# An antibody Fv against a nucleotidyltransferase

A phenylalanine on one of the target's helices was the landmark of this site, a mostly helical patch with a short loop at its edge. The target was a nucleotidyltransferase, and the binder an antibody Fv. All structures and binding outcomes here were computed, and none was measured.

Target: MRASEILAANRQRVLGIVEAHGARNVRVFGSVLRGADKEGSDVDLLVDMPAGTSLFDIAGLQLELQDALGIKVDLCTEGELHLLLKDEILAEARPL

Starting Fv: VH: QVQLQQSGPRLVRPSQTLSLTCAISGDSISNIRAGWSWIRQSPSRGLEWLGRTFYVNGFYDDYAVSVKSRITVNPDTSRNQFTLQLNSVTPEDTALYYCARSPVPTSSGNRGFDYWGQGTLVTVSS VL: QSALTQPASVSGSPGQSITISCTGTSSDVGGFNYVSWYQQHPDKAPKVLLYEVSKRASGVSSRFSGSKSGNTASLTISGLQAEDQADYHCSSFTSNGIYVFGGGTKLTVL

Computed backbone of the complex, before any changes:
Amino acid sequence: MRASEILAANRQRVLGIVEAHGARNVRVFGSVLRGADKEGSDVDLLVDMPAGTSLFDIAGLQLELQDALGIKVDLCTEGELHLLLKDEILAEARPL
Amino acid sequence: QVQLQQSGPRLVRPSQTLSLTCAISGDSISNIRAGWSWIRQSPSRGLEWLGRTFYVNGFYDDYAVSVKSRITVNPDTSRNQFTLQLNSVTPEDTALYYCARSPVPTSSGNRGFDYWGQGTLVTVSS
Amino acid sequence: QSALTQPASVSGSPGQSITISCTGTSSDVGGFNYVSWYQQHPDKAPKVLLYEVSKRASGVSSRFSGSKSGNTASLTISGLQAEDQADYHCSSFTSNGIYVFGGGTKLTVL
Repeated sequence: MRASEILAANRQRVLGIVEAHGARNVRVFGSVLRGADKEGSDVDLLVDMPAGTSLFDIAGLQLELQDALGIKVDLCTEGELHLLLKDEILAEARPL
Repeated sequence: QVQLQQSGPRLVRPSQTLSLTCAISGDSISNIRAGWSWIRQSPSRGLEWLGRTFYVNGFYDDYAVSVKSRITVNPDTSRNQFTLQLNSVTPEDTALYYCARSPVPTSSGNRGFDYWGQGTLVTVSS
Repeated sequence: QSALTQPASVSGSPGQSITISCTGTSSDVGGFNYVSWYQQHPDKAPKVLLYEVSKRASGVSSRFSGSKSGNTASLTISGLQAEDQADYHCSSFTSNGIYVFGGGTKLTVL
């Protein structure tokens, strides 16, 4: 099953997990957004976390999403993307 | 099952660097579900978390504000261990040092430190 | 000095119940459900008893229970036994990834 199909089938579950961690504004980018995903592709997600959230907290959210979807999830925040100078991802990411 | 074995010198001179090692068995330093911390204990301050290293898609670290300018926690995947390096020590750094594991936080909660090393009493004295 | 306030000592007789308090602020104990409790016998490392305020770690007796009200978490030990004599530490993990500990409480079983 393609990563986009798995994500679509689990949309409400993903939103629930994200909310339980205090995150919001879940967005998709990367191959899933472009329709270039294949079986085994990662899911690239972008979220807004509360101020002061640590990378350790973000790692916990990422792992919970991976467990729920059964596929690799790469989870980012806007702060991380700005720090890494990847503003193009911020501009193209679209709501889940 | 999971065991943390500490090693390192017990006496360090002021201004020198305190170095301790924590060897892991029954788990991996690269376990994406765990973080690896150093905690110290003294009569005057009790338990004090110093910092951690953890793996996501590479190693990251977090340090307590009180020691952030002097501390490094280094993972070593080839030996399955991690080290504490605390620079420019003073007698106030005299403490019983522990390494500990904590699971990454999930929506089911934060479980704290579930496995601890045996402790190393480090004295900072001339 | 410690970020969380615990009584320095408590005591009780075998079979009684005792409660140890852990008081923080709205930025830690009061604001989140990330309180853990540790038991430490002499010359031993701490052992986790409770996490997430009230959940027991694996193998921990149901005589240990936890609760929270406002900025204060509580550990209750019912049916007190001689082997419960130890130091007890509370901690809170915050959203900043920072762990803060109480000063510890020495429990004496009379």

Numbering runs sequentially along each chain; antibody residues are marked heavy or light, and unmarked residues are the target's. At the start, heavy Arg52, Phe54, Val104 and Pro105 surrounded the target's Phe56. Heavy Phe54 and heavy Tyr60 met Leu55, heavy Ile32 met Leu63, and light Phe93 rested against Asp57.

## Trial 1: heavy T106Y

Heavy Thr106, in CDR-H3, only brushed His21 and Glu64. In summary, tyrosine was a large predicted setback. The variant could not be placed reliably on the target, perhaps because the ring lacked room.

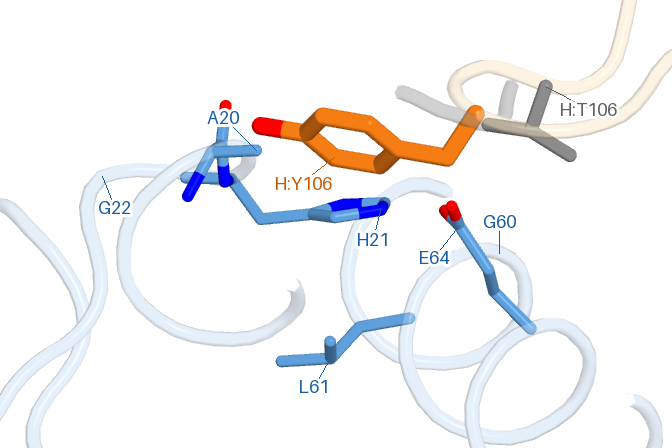
Heavy T106Y overlaid on the earlier pose near His21 and Glu64, with the old side chain gray, the new one orange and target residues blue. The close-ups each come from a single predicted structure, whose polar contacts are dashed; the discussion ignores those that don't recur across predictions.

## Trial 2: heavy S107K

Heavy Ser107 hydrogen-bonded to His21 and Glu64 through its backbone, and to Glu64 through its hydroxyl. With lysine, the modelled interface was likely far worse than the starting one. No dependable pose emerged; a complementary charge apparently could not replace the short hydroxyl.

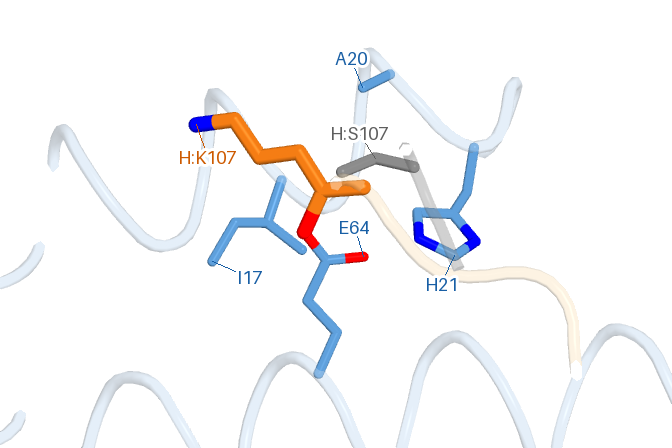
Heavy S107K beside His21 and Glu64.

## Trial 3: light G97S

Light Gly97, in CDR-L3, grazed Ser54 and Asp57. Serine improved predicted engagement, and this variant became the current lead. The new residue lay against Ser54 and hydrogen-bonded to its backbone and to Asp57, while heavy Asp62, in the framework, gained a hydrogen bond to Ser54. A small hydroxyl probably suited this polar junction of loop and helix.

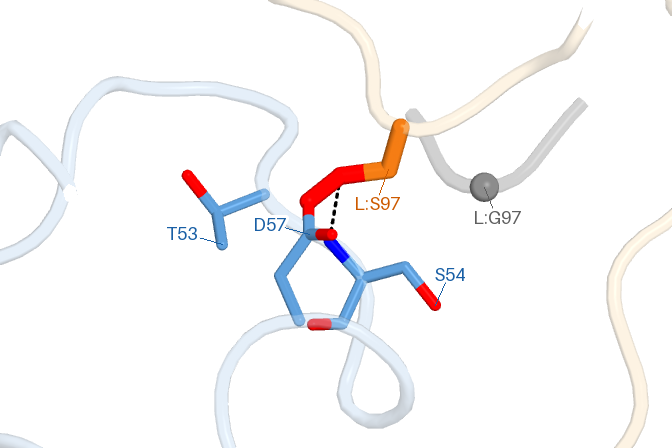
Light G97S with Thr53, Ser54 and Asp57.

## Trial 4: heavy R52G

Heavy Arg52, in CDR-H2, lay against Phe56. My read on glycine was a large loss in predicted affinity. The pose became uncertain, plausibly because one wall around the ring had gone.

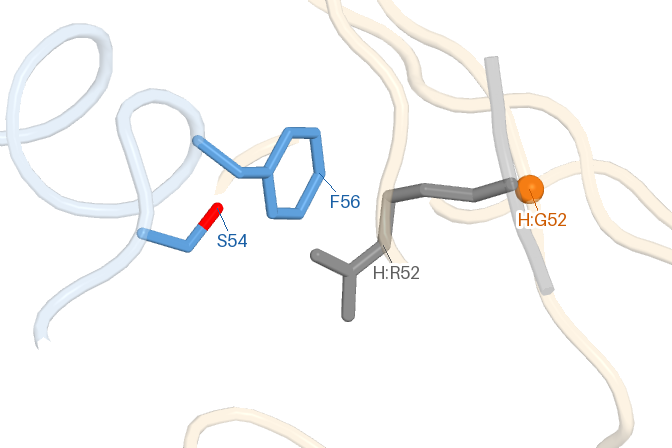
Heavy R52G overlaid on the earlier pose near Ser54 and Phe56.

## Trial 5: heavy G35M

Heavy Gly35, in CDR-H1, just reached Phe56. Predicted binding deteriorated sharply with methionine. There was no trustworthy pose, but I suspected crowding where glycine had left space.

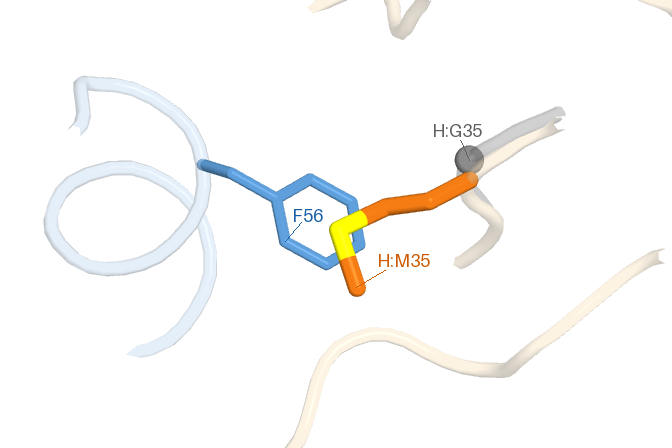
Heavy G35M superposed on the earlier pose beside Phe56.

## Trial 6: heavy R33M

In the current lead, heavy Arg33 of CDR-H1 leaned on Leu63 and formed a salt bridge with Asp67. Methionine amounted to a major computed setback. It gave no reliable pose, possibly because a neutral side chain could not keep the charge pair.

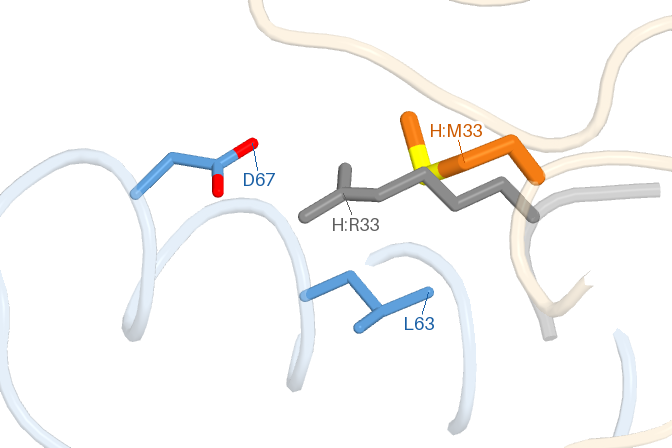
Heavy R33M overlaid on the earlier pose near Leu63 and Asp67.

## Trial 7: heavy R52Y

This mutation put an aromatic ring where heavy Arg52 met Phe56. The predicted interface was likely much poorer than the current lead's. Its geometry was unresolved, but bulk alone seemed no substitute for arginine.

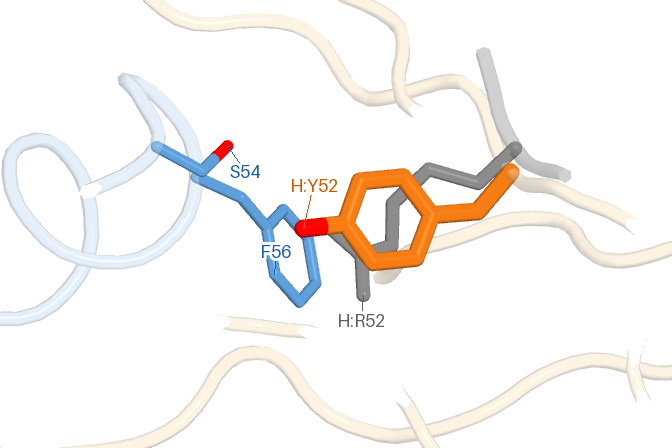
Heavy R52Y superposed on the earlier pose near Ser54 and Phe56.

## Trial 8: heavy R52S

Here heavy Arg52, against Phe56, became a small polar residue. Modelled engagement was greatly reduced. Serine held no consistent target contact, and the bond from heavy Asp62 to Ser54 disappeared. It was probably too short to reach the ring.

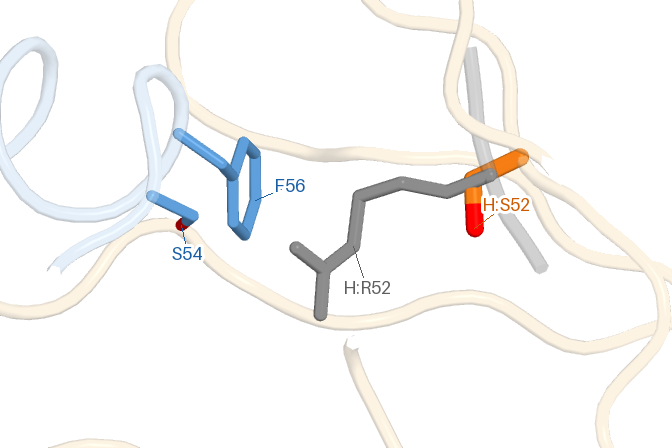
Heavy R52S with Ser54 and Phe56.

## Trial 9: light F93Y

Light Phe93, in CDR-L3, rested on Asp57. I read the prediction for tyrosine as a probable gain in affinity, and it joined light G97S in the current lead. Tyrosine kept the packing and added a hydrogen bond to Asp57, presumably giving the carboxylate a donor that phenylalanine lacked.

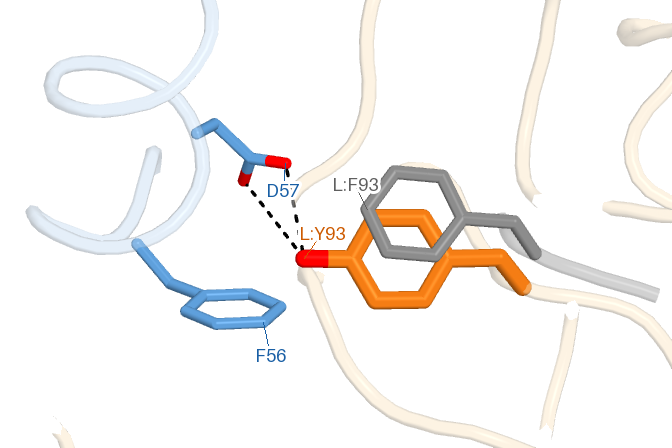
Light F93Y beside Phe56 and Asp57.

## Trial 10: heavy R52T

Branched threonine replaced heavy Arg52 at its contact with Phe56. Computed binding deteriorated badly. Threonine made no lasting contact, and light Tyr93 stopped packing against Asp57. Heavy Phe54 now reached Ala59, while heavy Asp62 and light Ser97 bonded to the backbones of Phe56 and Gly52, respectively. This suggested a shifted interface that could not make up for arginine.

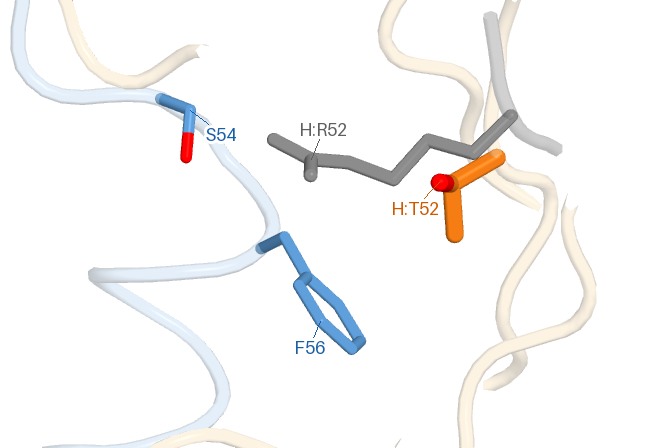
Heavy R52T with Ser54 and Phe56.

## Trial 11: heavy V104W

Heavy Val104, in CDR-H3, sat against Phe56 and Gly60. Tryptophan was, in sum, a severe predicted setback. It touched Phe56, Ala59 and Leu63; heavy Val56 reached Leu55, and heavy Thr106 met Gly60 and Glu64. However, heavy Ser107 lost its backbone bond to His21. Despite the added contacts, the indole may have displaced the loop from its close fit.

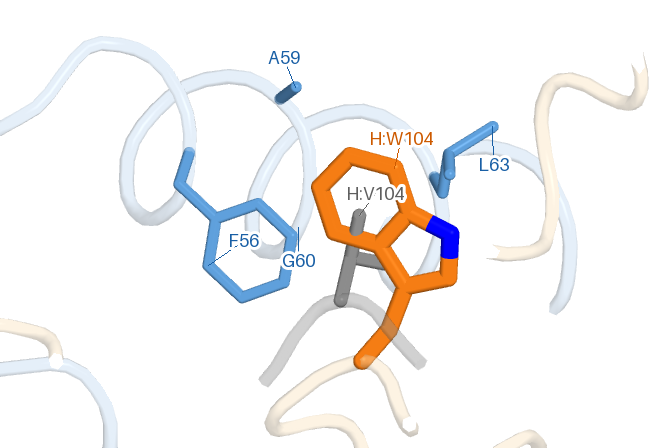
Heavy V104W among Phe56, Ala59, Gly60 and Leu63.

## Trial 12: heavy F54V

Heavy Phe54, in CDR-H2, spanned Leu55 and Phe56. The modelled interface with valine was likely far weaker than the current lead's. Valine retained only Phe56, although heavy Val56 picked up Ala59. Covering both hydrophobic residues probably took the broader ring.

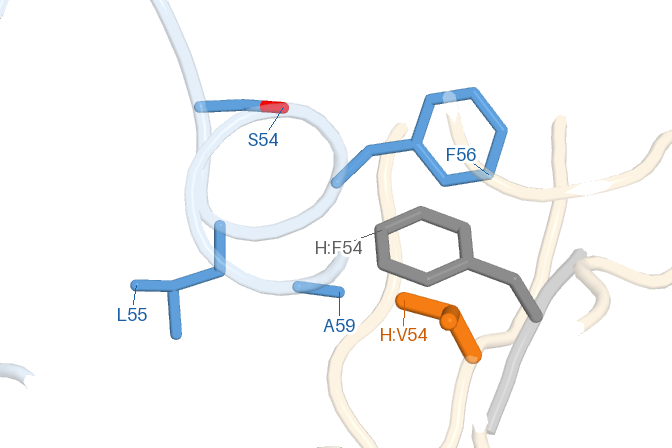
Heavy F54V near Leu55, Phe56 and Ala59.

## Trial 13: heavy R33M

Methionine again replaced heavy Arg33, the partner of Leu63 and Asp67, now with light Tyr93 present. Predicted engagement was reduced relative to the current lead. This time the pose was readable: methionine kept Leu63 but lacked the salt bridge, and heavy Ile32 came off Leu63. That supported a role for the positive charge.

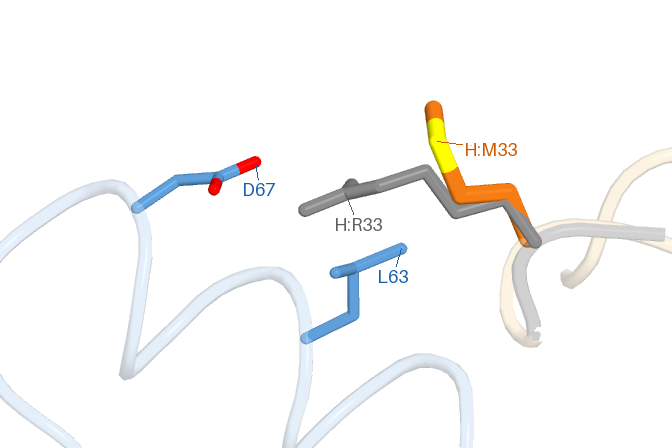
Heavy R33M with Leu63 and Asp67.

## Trial 14: heavy P103S

Heavy Pro103, in CDR-H3, skimmed Phe56. My read on serine was probably no real difference in predicted affinity, and it was not kept. The contact remained marginal, suggesting that the proline ring contributed little.

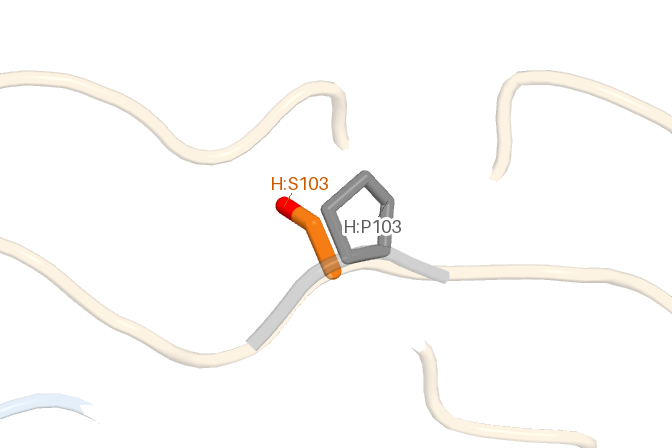
Heavy P103S, with no target residue near enough to draw.

## Trial 15: light Y99M

Light Tyr99, in CDR-L3, made only glancing contact with Phe56. Modelled binding deteriorated greatly with methionine, which had no persistent target contact. So small a contact change did not explain the loss.

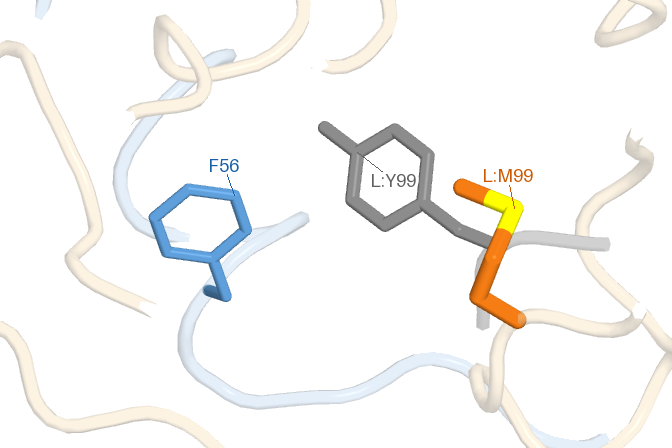
Light Y99M near Phe56.

## Trial 16: light S97N

Light Ser97 lay against Ser54, bonding to its backbone and to Asp57. Asparagine came out as a predicted setback. It met Thr53 and Ser54 and bonded to the Gly52 backbone, giving up serine's hydrogen bonds. The longer amide seemed poorly sized to bridge loop and helix.

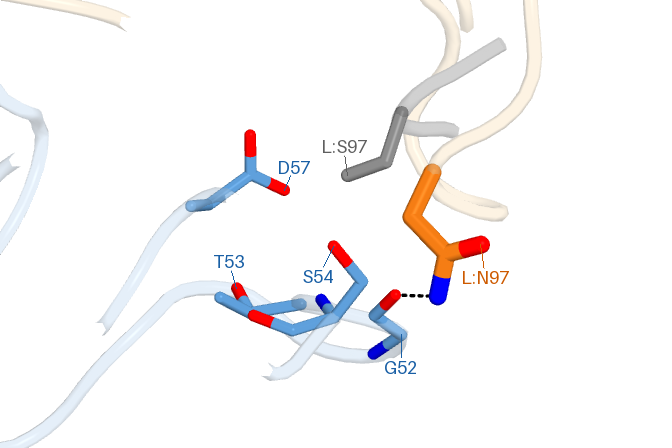
Light S97N with Gly52, Thr53, Ser54 and Asp57.

## Trial 17: light Y99V

Light Tyr99, at the fringe of Phe56, became valine. The computed interface was likely worse than the current lead's. Like methionine, valine had no stable hold on the target; the tyrosine may have braced neighbouring loops, though the contacts did not establish that.

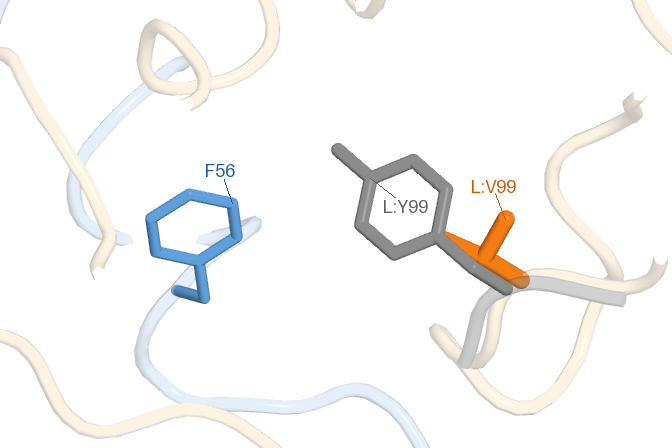
Light Y99V near Phe56.

## Trial 18: light N96F

Light Asn96, in CDR-L3, scarcely reached Gly52. With phenylalanine, predicted engagement stayed comparable, and the current lead was retained. The ring found no regular partner, as might be expected at a peripheral position.

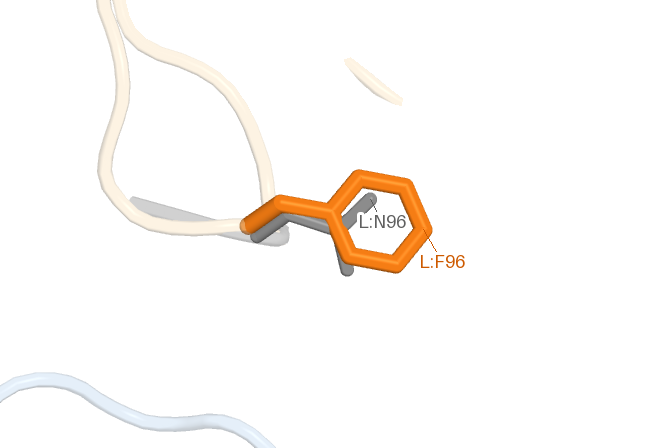
Light N96F, with no target residue within drawing range.

## The overall best design and what the target favored

The top-ranked variant carried light G97S and light F93Y. Its predicted binding was far better than the start's, with moderate confidence in the modelled interface.

Final Fv: VH: QVQLQQSGPRLVRPSQTLSLTCAISGDSISNIRAGWSWIRQSPSRGLEWLGRTFYVNGFYDDYAVSVKSRITVNPDTSRNQFTLQLNSVTPEDTALYYCARSPVPTSSGNRGFDYWGQGTLVTVSS VL: QSALTQPASVSGSPGQSITISCTGTSSDVGGFNYVSWYQQHPDKAPKVLLYEVSKRASGVSSRFSGSKSGNTASLTISGLQAEDQADYHCSSYTSNSIYVFGGGTKLTVL

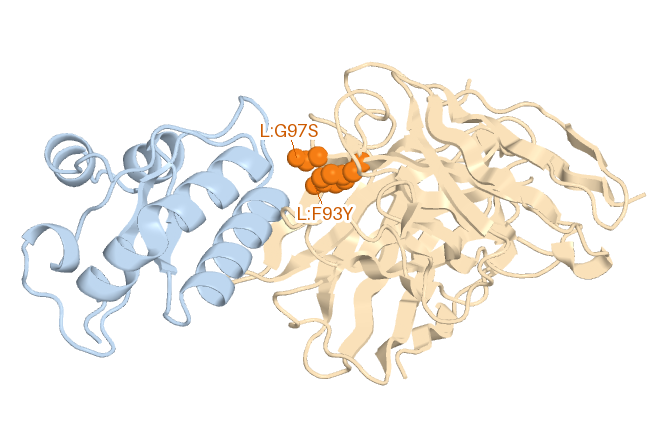
The final complex, with the target pale blue, the binder pale orange and side chains differing from the start as orange spheres.

The predictions favored a close enclosure of Leu55 and Phe56 by the heavy chain: arginine at heavy 52, whose long, flat-ended cation can lie against a ring, a broad aromatic at heavy 54, and compact valine at heavy 104. Heavy Tyr60 and heavy Pro105 completed that packing but were never varied.

Around this core, they favored well-matched polar partners: tyrosine at light 93 for Asp57, serine at light 97 for Ser54 and Asp57, serine at heavy 107 for Glu64, and arginine at heavy 33 for Asp67.

They argued against replacing heavy Arg52, neutralizing heavy Arg33, or adding bulk at heavy 35, 104, 106 and 107. Faint contact was a poor guide to tolerance: heavy 103 and light 96 accepted the mutations tried, whereas heavy Gly35, heavy Thr106 and light Tyr99 were predicted to be better left alone.